The target is a STAS/SEC14 domain-containing protein from Micavibrio aeruginosavorus.

Target sequence: MTNTKEKCVTILPQTEGDLFCARYDGVMNVAEYTDIFIKESDAAIAKYGSIRLLIEFGPNFAGWDDDAAELNFKTVLRQCPFVRKLVYINPSKRTLAKAHMLLPTDLKNNMRMFEAGKIAEAVEWLNRPERTNHKTPAA

Starting binder: ESIREKIDRLAERFKEFKEEMIEDEGGDPARDFKVLMELFEDLADLLVELAEENEDFFEDDGEGVGAPEMRSLERLFEEAIHMFEILEAR

Folding the sequences together gives this model.
Amino acid sequence: MTNTKEKCVTILPQTEGDLFCARYDGVMNVAEYTDIFIKESDAAIAKYGSIRLLIEFGPNFAGWDDDAAELNFKTVLRQCPFVRKLVYINPSKRTLAKAHMLLPTDLKNNMRMFEAGKIAEAVEWLNRPERTNHKTPAA
Amino acid sequence: ESIREKIDRLAERFKEFKEEMIEDEGGDPARDFKVLMELFEDLADLLVELAEENEDFFEDDGEGVGAPEMRSLERLFEEAIHMFEILEAR
């Protein structure tokens, strides 16, 4: 076993039903982002139709490899229509700037940040009803 | 150099890239995605710089974000998404 590096993606035990919780550490690479985050978040979206998403940035998170950054850009745009609420724990200003540019307004109205270590508070907020700032399309 | 001047230079880079991407239709989409990602990352850097100059930049009240620089960055962001859609369609 030659892997001595910190794991970059961890699916958190708070994950339950349509609540999907993950943690990012280190420098994100394509393999872990694809094989863990994308795989499992896509599976949750497929199973539940849409999800509430929590991303915790660990103290050692140090950004993205170039290929992983490109994949993240594509993945965010593809997945965001299926994300109803979003929490970041300990995000950088750069992460927030990217979210401001990429996320639709209704998701940004259901988005919140928490300080490091506040996962219980973050989950509690994610369990609250969504804001109804936008009309649901007529069926 | 002011943030407005940096925005104008980035807008020129977007314009040049768009023209090249149109001329090279059917070319190398992987190269074009790399250039687009560089432009997007530079846009993110400018947004961080703008946010540091405006303490309420990320507030979600709808009235706290009206600086002309912010509108210019939003326009470049919309262009980046449009270029991404063009590249995906190839």

All structures and outcomes described here are computed predictions about the binding interface, not measurements.

The first mutant is A44V, in the binder's second helix, where Ala44 rests against the target's Lys98. Predicted binding is improved. Valine keeps that contact and also reaches the target's Arg94, probably because its extra methyl groups fit against the hydrocarbon stems of these long basic side chains. The change is carried forward.

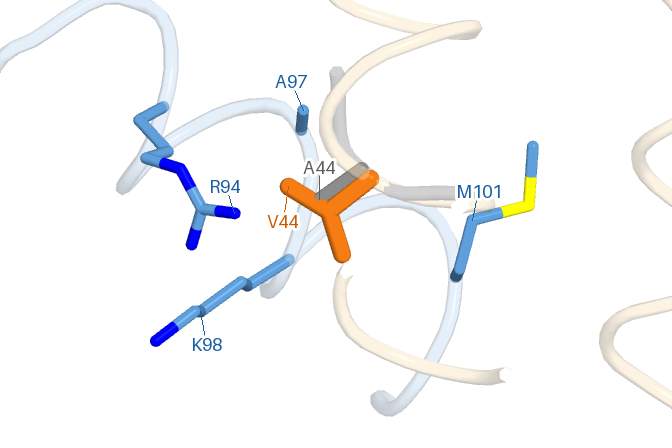
A44V, with the old side chain in gray, the new one in orange, and the target's Arg94, Ala97, Lys98 and Met101 in blue. Dashes in these pictures mark polar contacts in a single prediction; only those that persist from model to model count as bonds in the text.

V44E replaces that valine, which touches the target's Arg94 and Lys98, with glutamate. The result is a large predicted loss. Glu44 forms a salt bridge with Arg94, but the binder's Glu41 loses its own, and its Phe40 parts from the target's Leu102. The new acid may compete with an existing charge pair at a spot better suited to nonpolar packing. Valine stays.

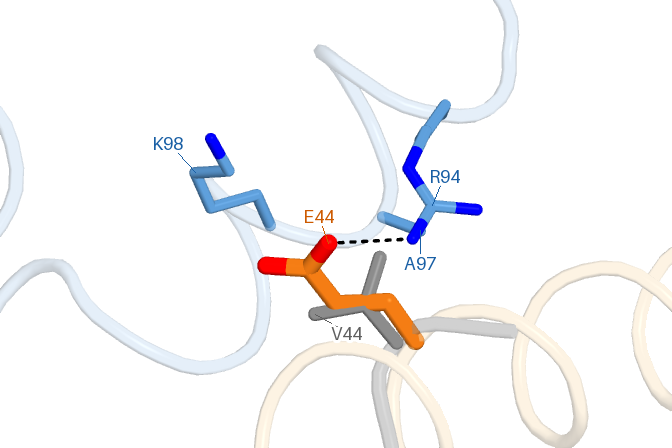
V44E beside the target's Arg94, Ala97 and Lys98.

One turn along the helix, L47F enlarges a leucine that lies against the target's Ala97 and Met101. Predicted binding is essentially unchanged. The ring keeps both partners and adds the target's His100, but an extra contact need not bring a benefit, and leucine is retained.

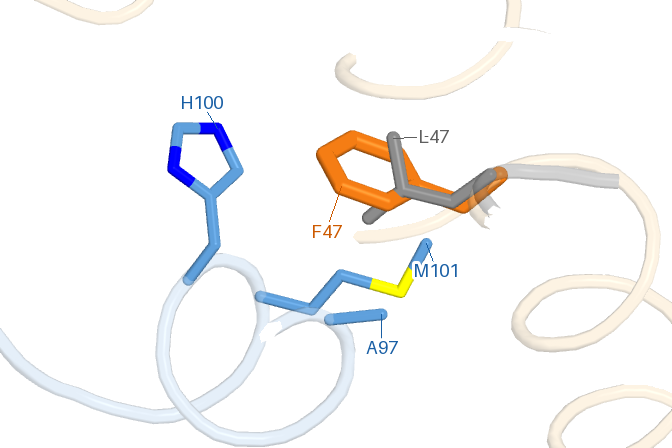
L47F with the target's Ala97, His100 and Met101.

Earlier in the same helix, F33E puts an acid in place of a ring that contacts the target's Glu70, Phe73 and Lys74. This mutant is predicted to bind worse and is set aside. Glu33 makes a salt bridge with Lys74 but also sits near the negative Glu70. Repulsion and lost packing probably outweigh the new pairing.

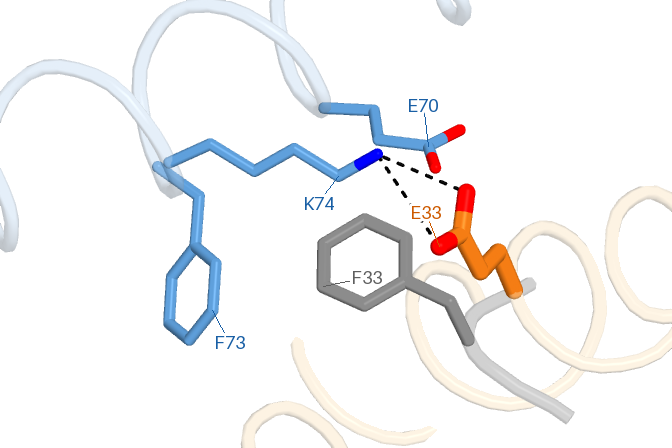
F33E near the target's Glu70, Phe73 and Lys74.

E41K reverses a charge in the second helix, where Glu41 forms salt bridges with the target's Arg94 and Lys98 and a backbone hydrogen bond with Arg94. Predicted binding is much weaker. Lysine makes none of these bonds and only grazes the target's Asp66 and Arg94. This basic patch appears to need an acidic partner here, so Glu41 remains.

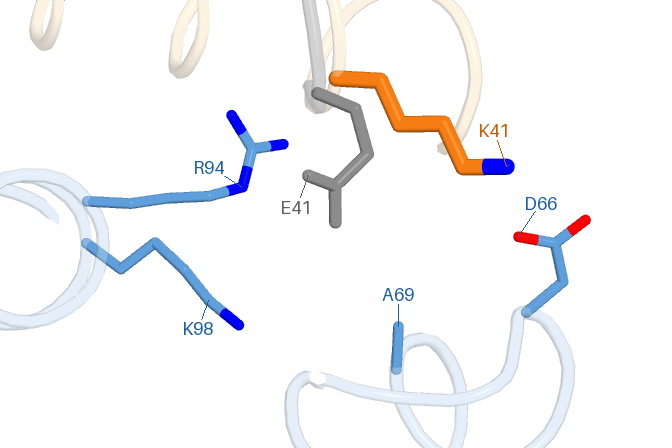
E41K among the target's Asp66, Ala69, Arg94 and Lys98.

In the binder's third helix, F77K replaces a phenylalanine that leans on the target's Met101. The change is predicted to boost binding. Lysine still touches Met101, while the binder's Phe40 gains contact with that methionine and its Ile81 loses contact with the target's Leu102. A flexible chain may give Met101 more room than a ring does to settle against Phe40. F77K joins A44V in the best design so far.

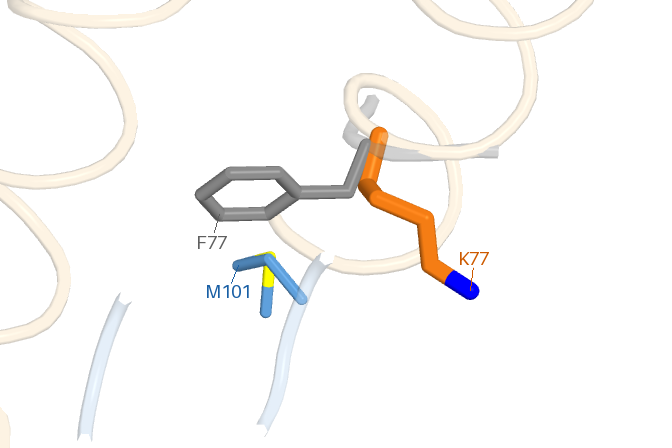
F77K next to the target's Met101.

F40N puts a small polar residue in the middle of the second helix, where Phe40 contacts the target's Phe73, Lys98, Met101 and Leu102. Predicted binding is sharply reduced. Asparagine only brushes Phe73 and Met101, which likely leaves a largely hydrophobic patch poorly covered. Phenylalanine is kept.

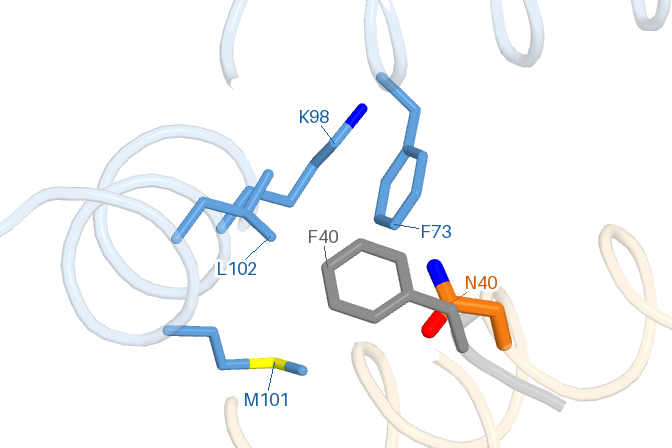
F40N with the target's Phe73, Lys98, Met101 and Leu102.

F33M returns to the binder's Phe33, which in the best design so far touches the target's Glu70 and Lys74. This brings a predicted gain. Methionine contacts both, along with the target's Phe73. Unlike glutamate it is nonpolar, and it may follow the surface more closely than a rigid ring can. The change is carried forward with A44V and F77K.

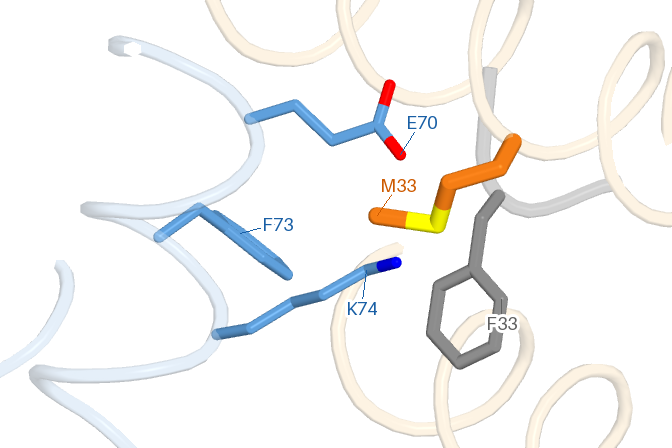
F33M beside the target's Glu70, Phe73 and Lys74.

F57Y adds a hydroxyl to a binder loop residue that has no lasting contact with the target. Predicted binding stays about the same. Tyrosine finds no steady partner either, which may explain the result, although the binder's Met37 picks up the target's Ala69. The change is not adopted.

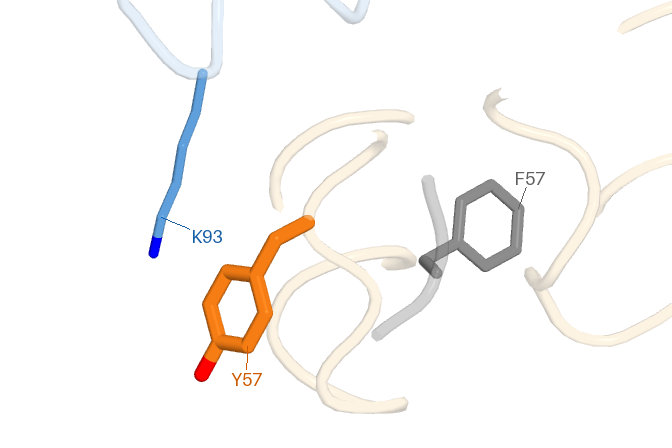
F57Y, with the old binder overlaid on the new pose and the target's Lys93 shown.

M37F introduces a ring in the second helix, where Met37 lies against the target's Glu70 and Phe73. The mutant is predicted to bind far worse. Phe37 keeps these partners and adds the target's Ala69, but the binder's Met33 loses Glu70 and Phe73, and its Lys34 loses a salt bridge to the target's Asp67. The bulkier residue seems to displace its neighbors, and methionine stays.

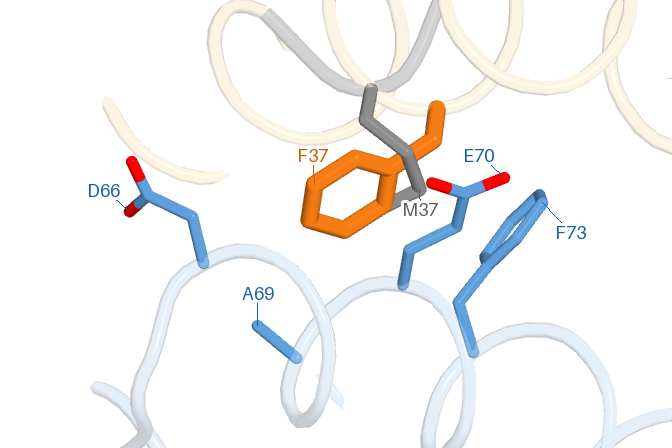
M37F among the target's Asp66, Ala69, Glu70 and Phe73.

K34R exchanges the lysine that pairs with the target's Asp67 for another basic residue. There is no clear shift in predicted binding. Arginine gives up the salt bridge and only skims the target's Glu70, suggesting that this charge pair contributes little on its own. Lys34 is retained.

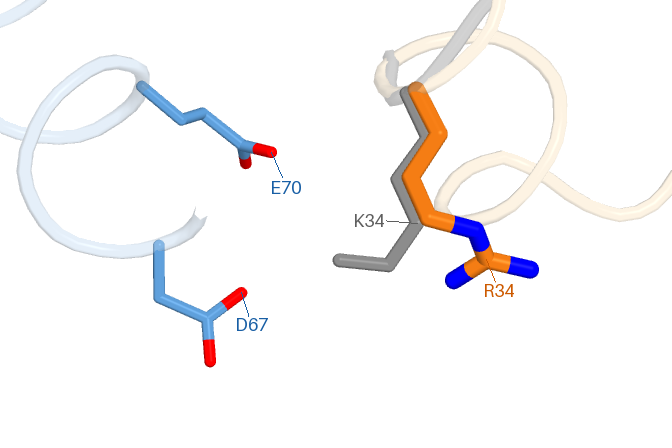
K34R near the target's Asp67 and Glu70.

Near the end of the third helix, E88F replaces a glutamate that hardly reaches the target's Lys74. A large predicted loss follows. Phe88 settles against the target's Phe73 and Lys74, but the binder's Met33 loses both, and its Phe40 loses the target's Lys98. The ring probably competes for surface that is already well occupied. The change is dropped.

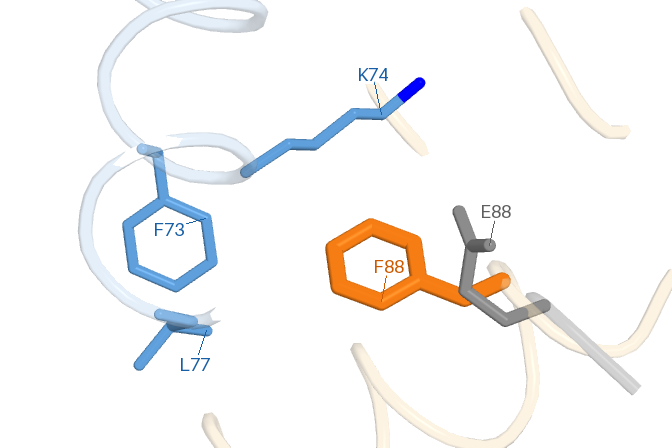
E88F with the target's Phe73, Lys74 and Leu77.

K77Q removes the charge from the binder's Lys77, which touches the target's Met101. Predicted binding holds level. Glutamine keeps that contact and hydrogen-bonds to the backbone of Met101. Elsewhere, the binder's Met37 gains the target's Ala69, and the bridge from Lys34 to the target's Asp67 breaks. A positive charge thus seems unnecessary at position 77, though lysine stays.

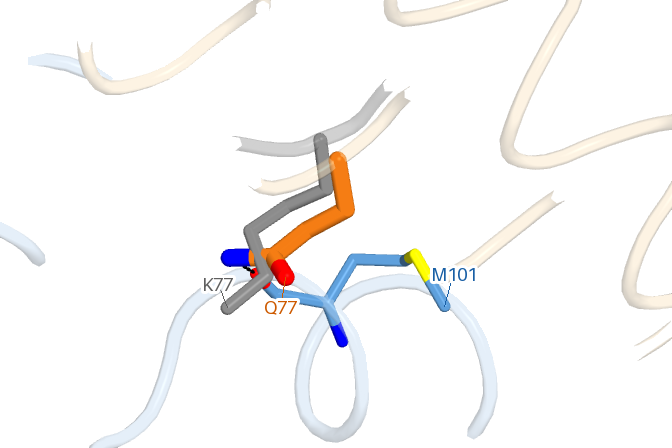
K77Q beside the target's Met101.

F40I puts a branched hydrophobic residue in place of the ring that spans the target's Phe73, Lys98, Met101 and Leu102. It is predicted to diminish binding greatly. Isoleucine reaches only Phe73, and nearby contacts rearrange, with the binder's Val44 and Leu47 both losing the target's Ala97. Taken with F40N, this suggests that the site needs the ring's size and shape as well as its hydrophobicity. Phe40 remains.

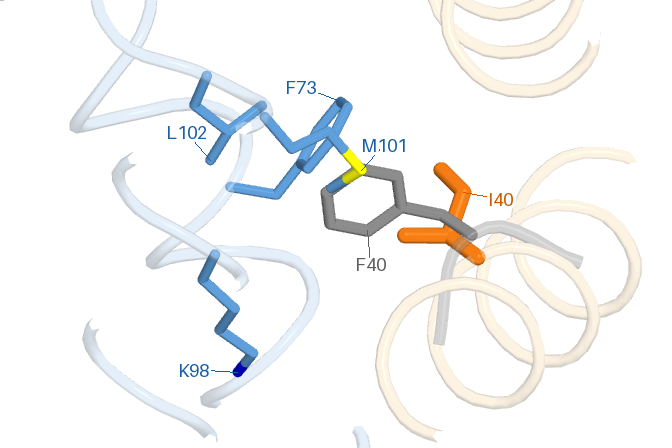
F40I among the target's Phe73, Lys98, Met101 and Leu102.

L47M alters the binder's Leu47, which now contacts the target's Ala97, His100 and Met101. The mutant is predicted to bind about as well as the best design so far. Methionine reaches the same residues and seems an equivalent fit, although the binder's Val44 loses Ala97. Leucine is kept.

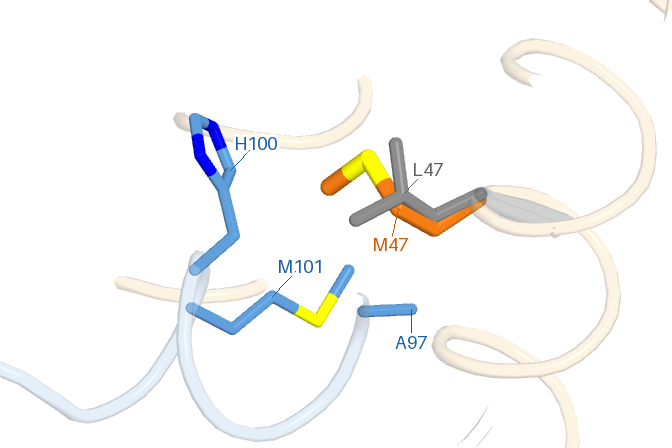
L47M near the target's Ala97, His100 and Met101.

K77W places the largest aromatic side chain where the binder's lysine meets the target's Met101. Predicted binding is far weaker. Tryptophan contacts the target's Phe73, Met101 and Leu102 and hydrogen-bonds to the Met101 backbone, and salt bridges appear elsewhere. However, the binder's Phe40 loses the target's Lys98 and Met101, and its Met33 loses Phe73. As with the original phenylalanine, a ring here appears to interfere with Phe40. The change is discarded.

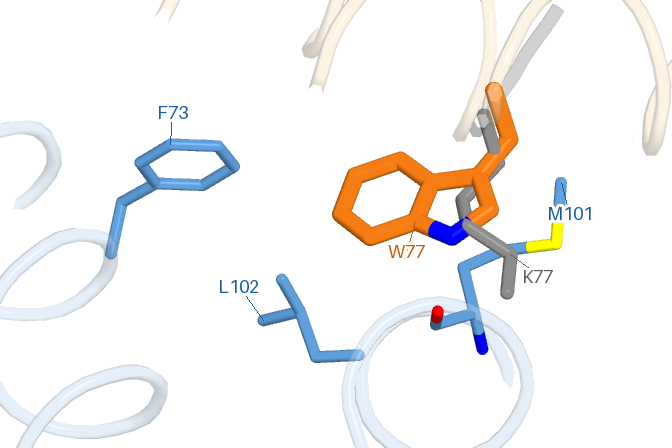
K77W with the target's Phe73, Met101 and Leu102.

L47V shortens the leucine that lies against the target's Ala97, His100 and Met101. Predicted binding is little changed. Valine keeps Ala97 and Met101, while the binder's Met70 gains contact with Met101 and its Leu43 loses it. Position 47 appears to accept nonpolar side chains of several sizes, and leucine stays.

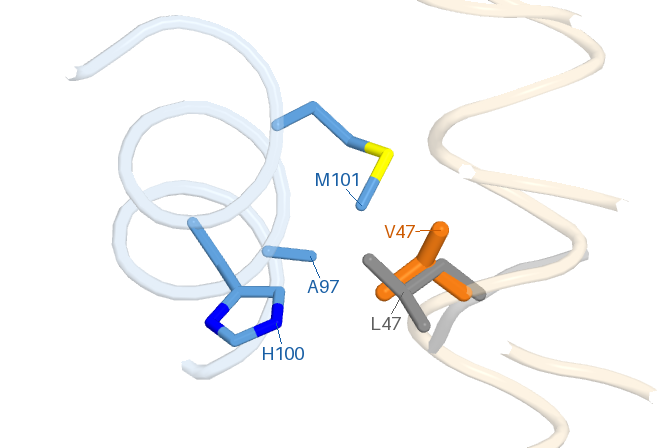
L47V beside the target's Ala97, His100 and Met101.

In the third helix, L73M replaces a binder leucine that only grazes the target's Met101. No appreciable predicted gain or loss results. Methionine is just as marginal a contact, so the position probably has little influence on the interface. The change is not kept.

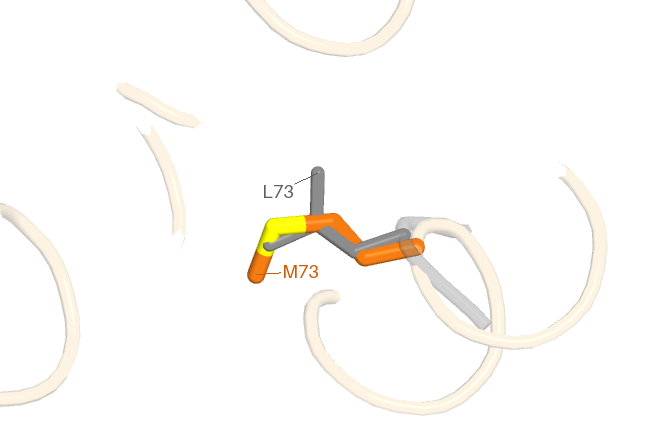
L73M, with no target residue close enough to be drawn.

Further along that helix, F84R replaces a ring that rests on the target's Phe73, Lys74 and Leu77. Predicted binding is reduced. Arginine keeps Phe73 and Leu77 but loses Lys74, and the binder's Phe40 loses the target's Lys98. A positive side chain is likely a poorer match for a hydrophobic surface bordered by lysine, and Phe84 is retained.

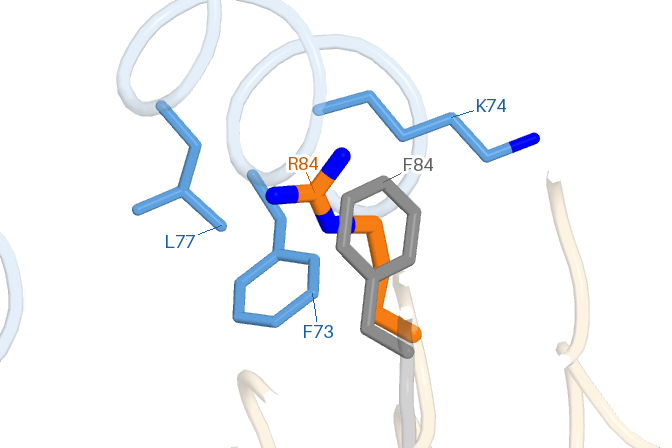
F84R near the target's Phe73, Lys74 and Leu77.

The best design overall is F33M+A44V+F77K. It is predicted to bind far better than the starting binder, and its interface is modelled with confidence.

Final binder: ESIREKIDRLAERFKEFKEEMIEDEGGDPARDMKVLMELFEDLVDLLVELAEENEDFFEDDGEGVGAPEMRSLERLKEEAIHMFEILEAR

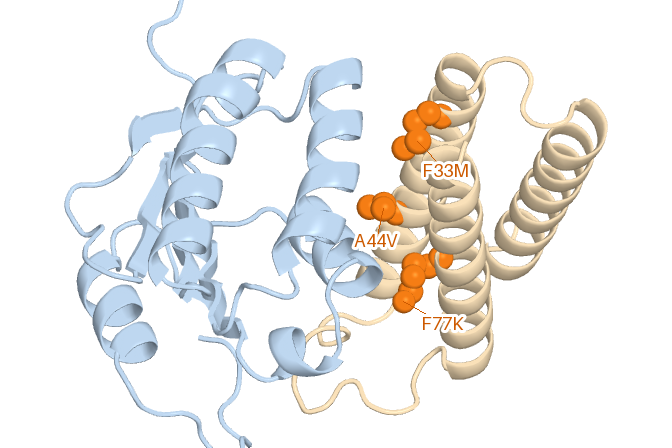
The whole final complex, with the target in pale blue, the binder in pale orange, and the side chains that differ from the start as orange spheres.

Against this target, the predictions favor a binder that covers the hydrophobic surface around Phe73, Met101 and Leu102 and offers negative charge to Arg94. On the binder, that means an aromatic Phe40 at the center and an acidic Glu41 beside it. The binder's Asp45 also pairs with the target's Arg94, though no mutant tests it. Around this core, the predictions favor flexible methionines at binder positions 33 and 37, a compact nonpolar valine at 44 and phenylalanine at 84. Position 77 does best with a flexible polar residue such as lysine or glutamine, while 47 tolerates a range of hydrophobic side chains.

The changes to avoid, by these predictions, are acids at binder positions 33 and 44, positive charges at 41 and 84, and smaller residues at 40. Large rings at 37, 77 and 88 are also disfavored, apparently because the contacts they add come at the expense of those made by the binder's Met33 and Phe40.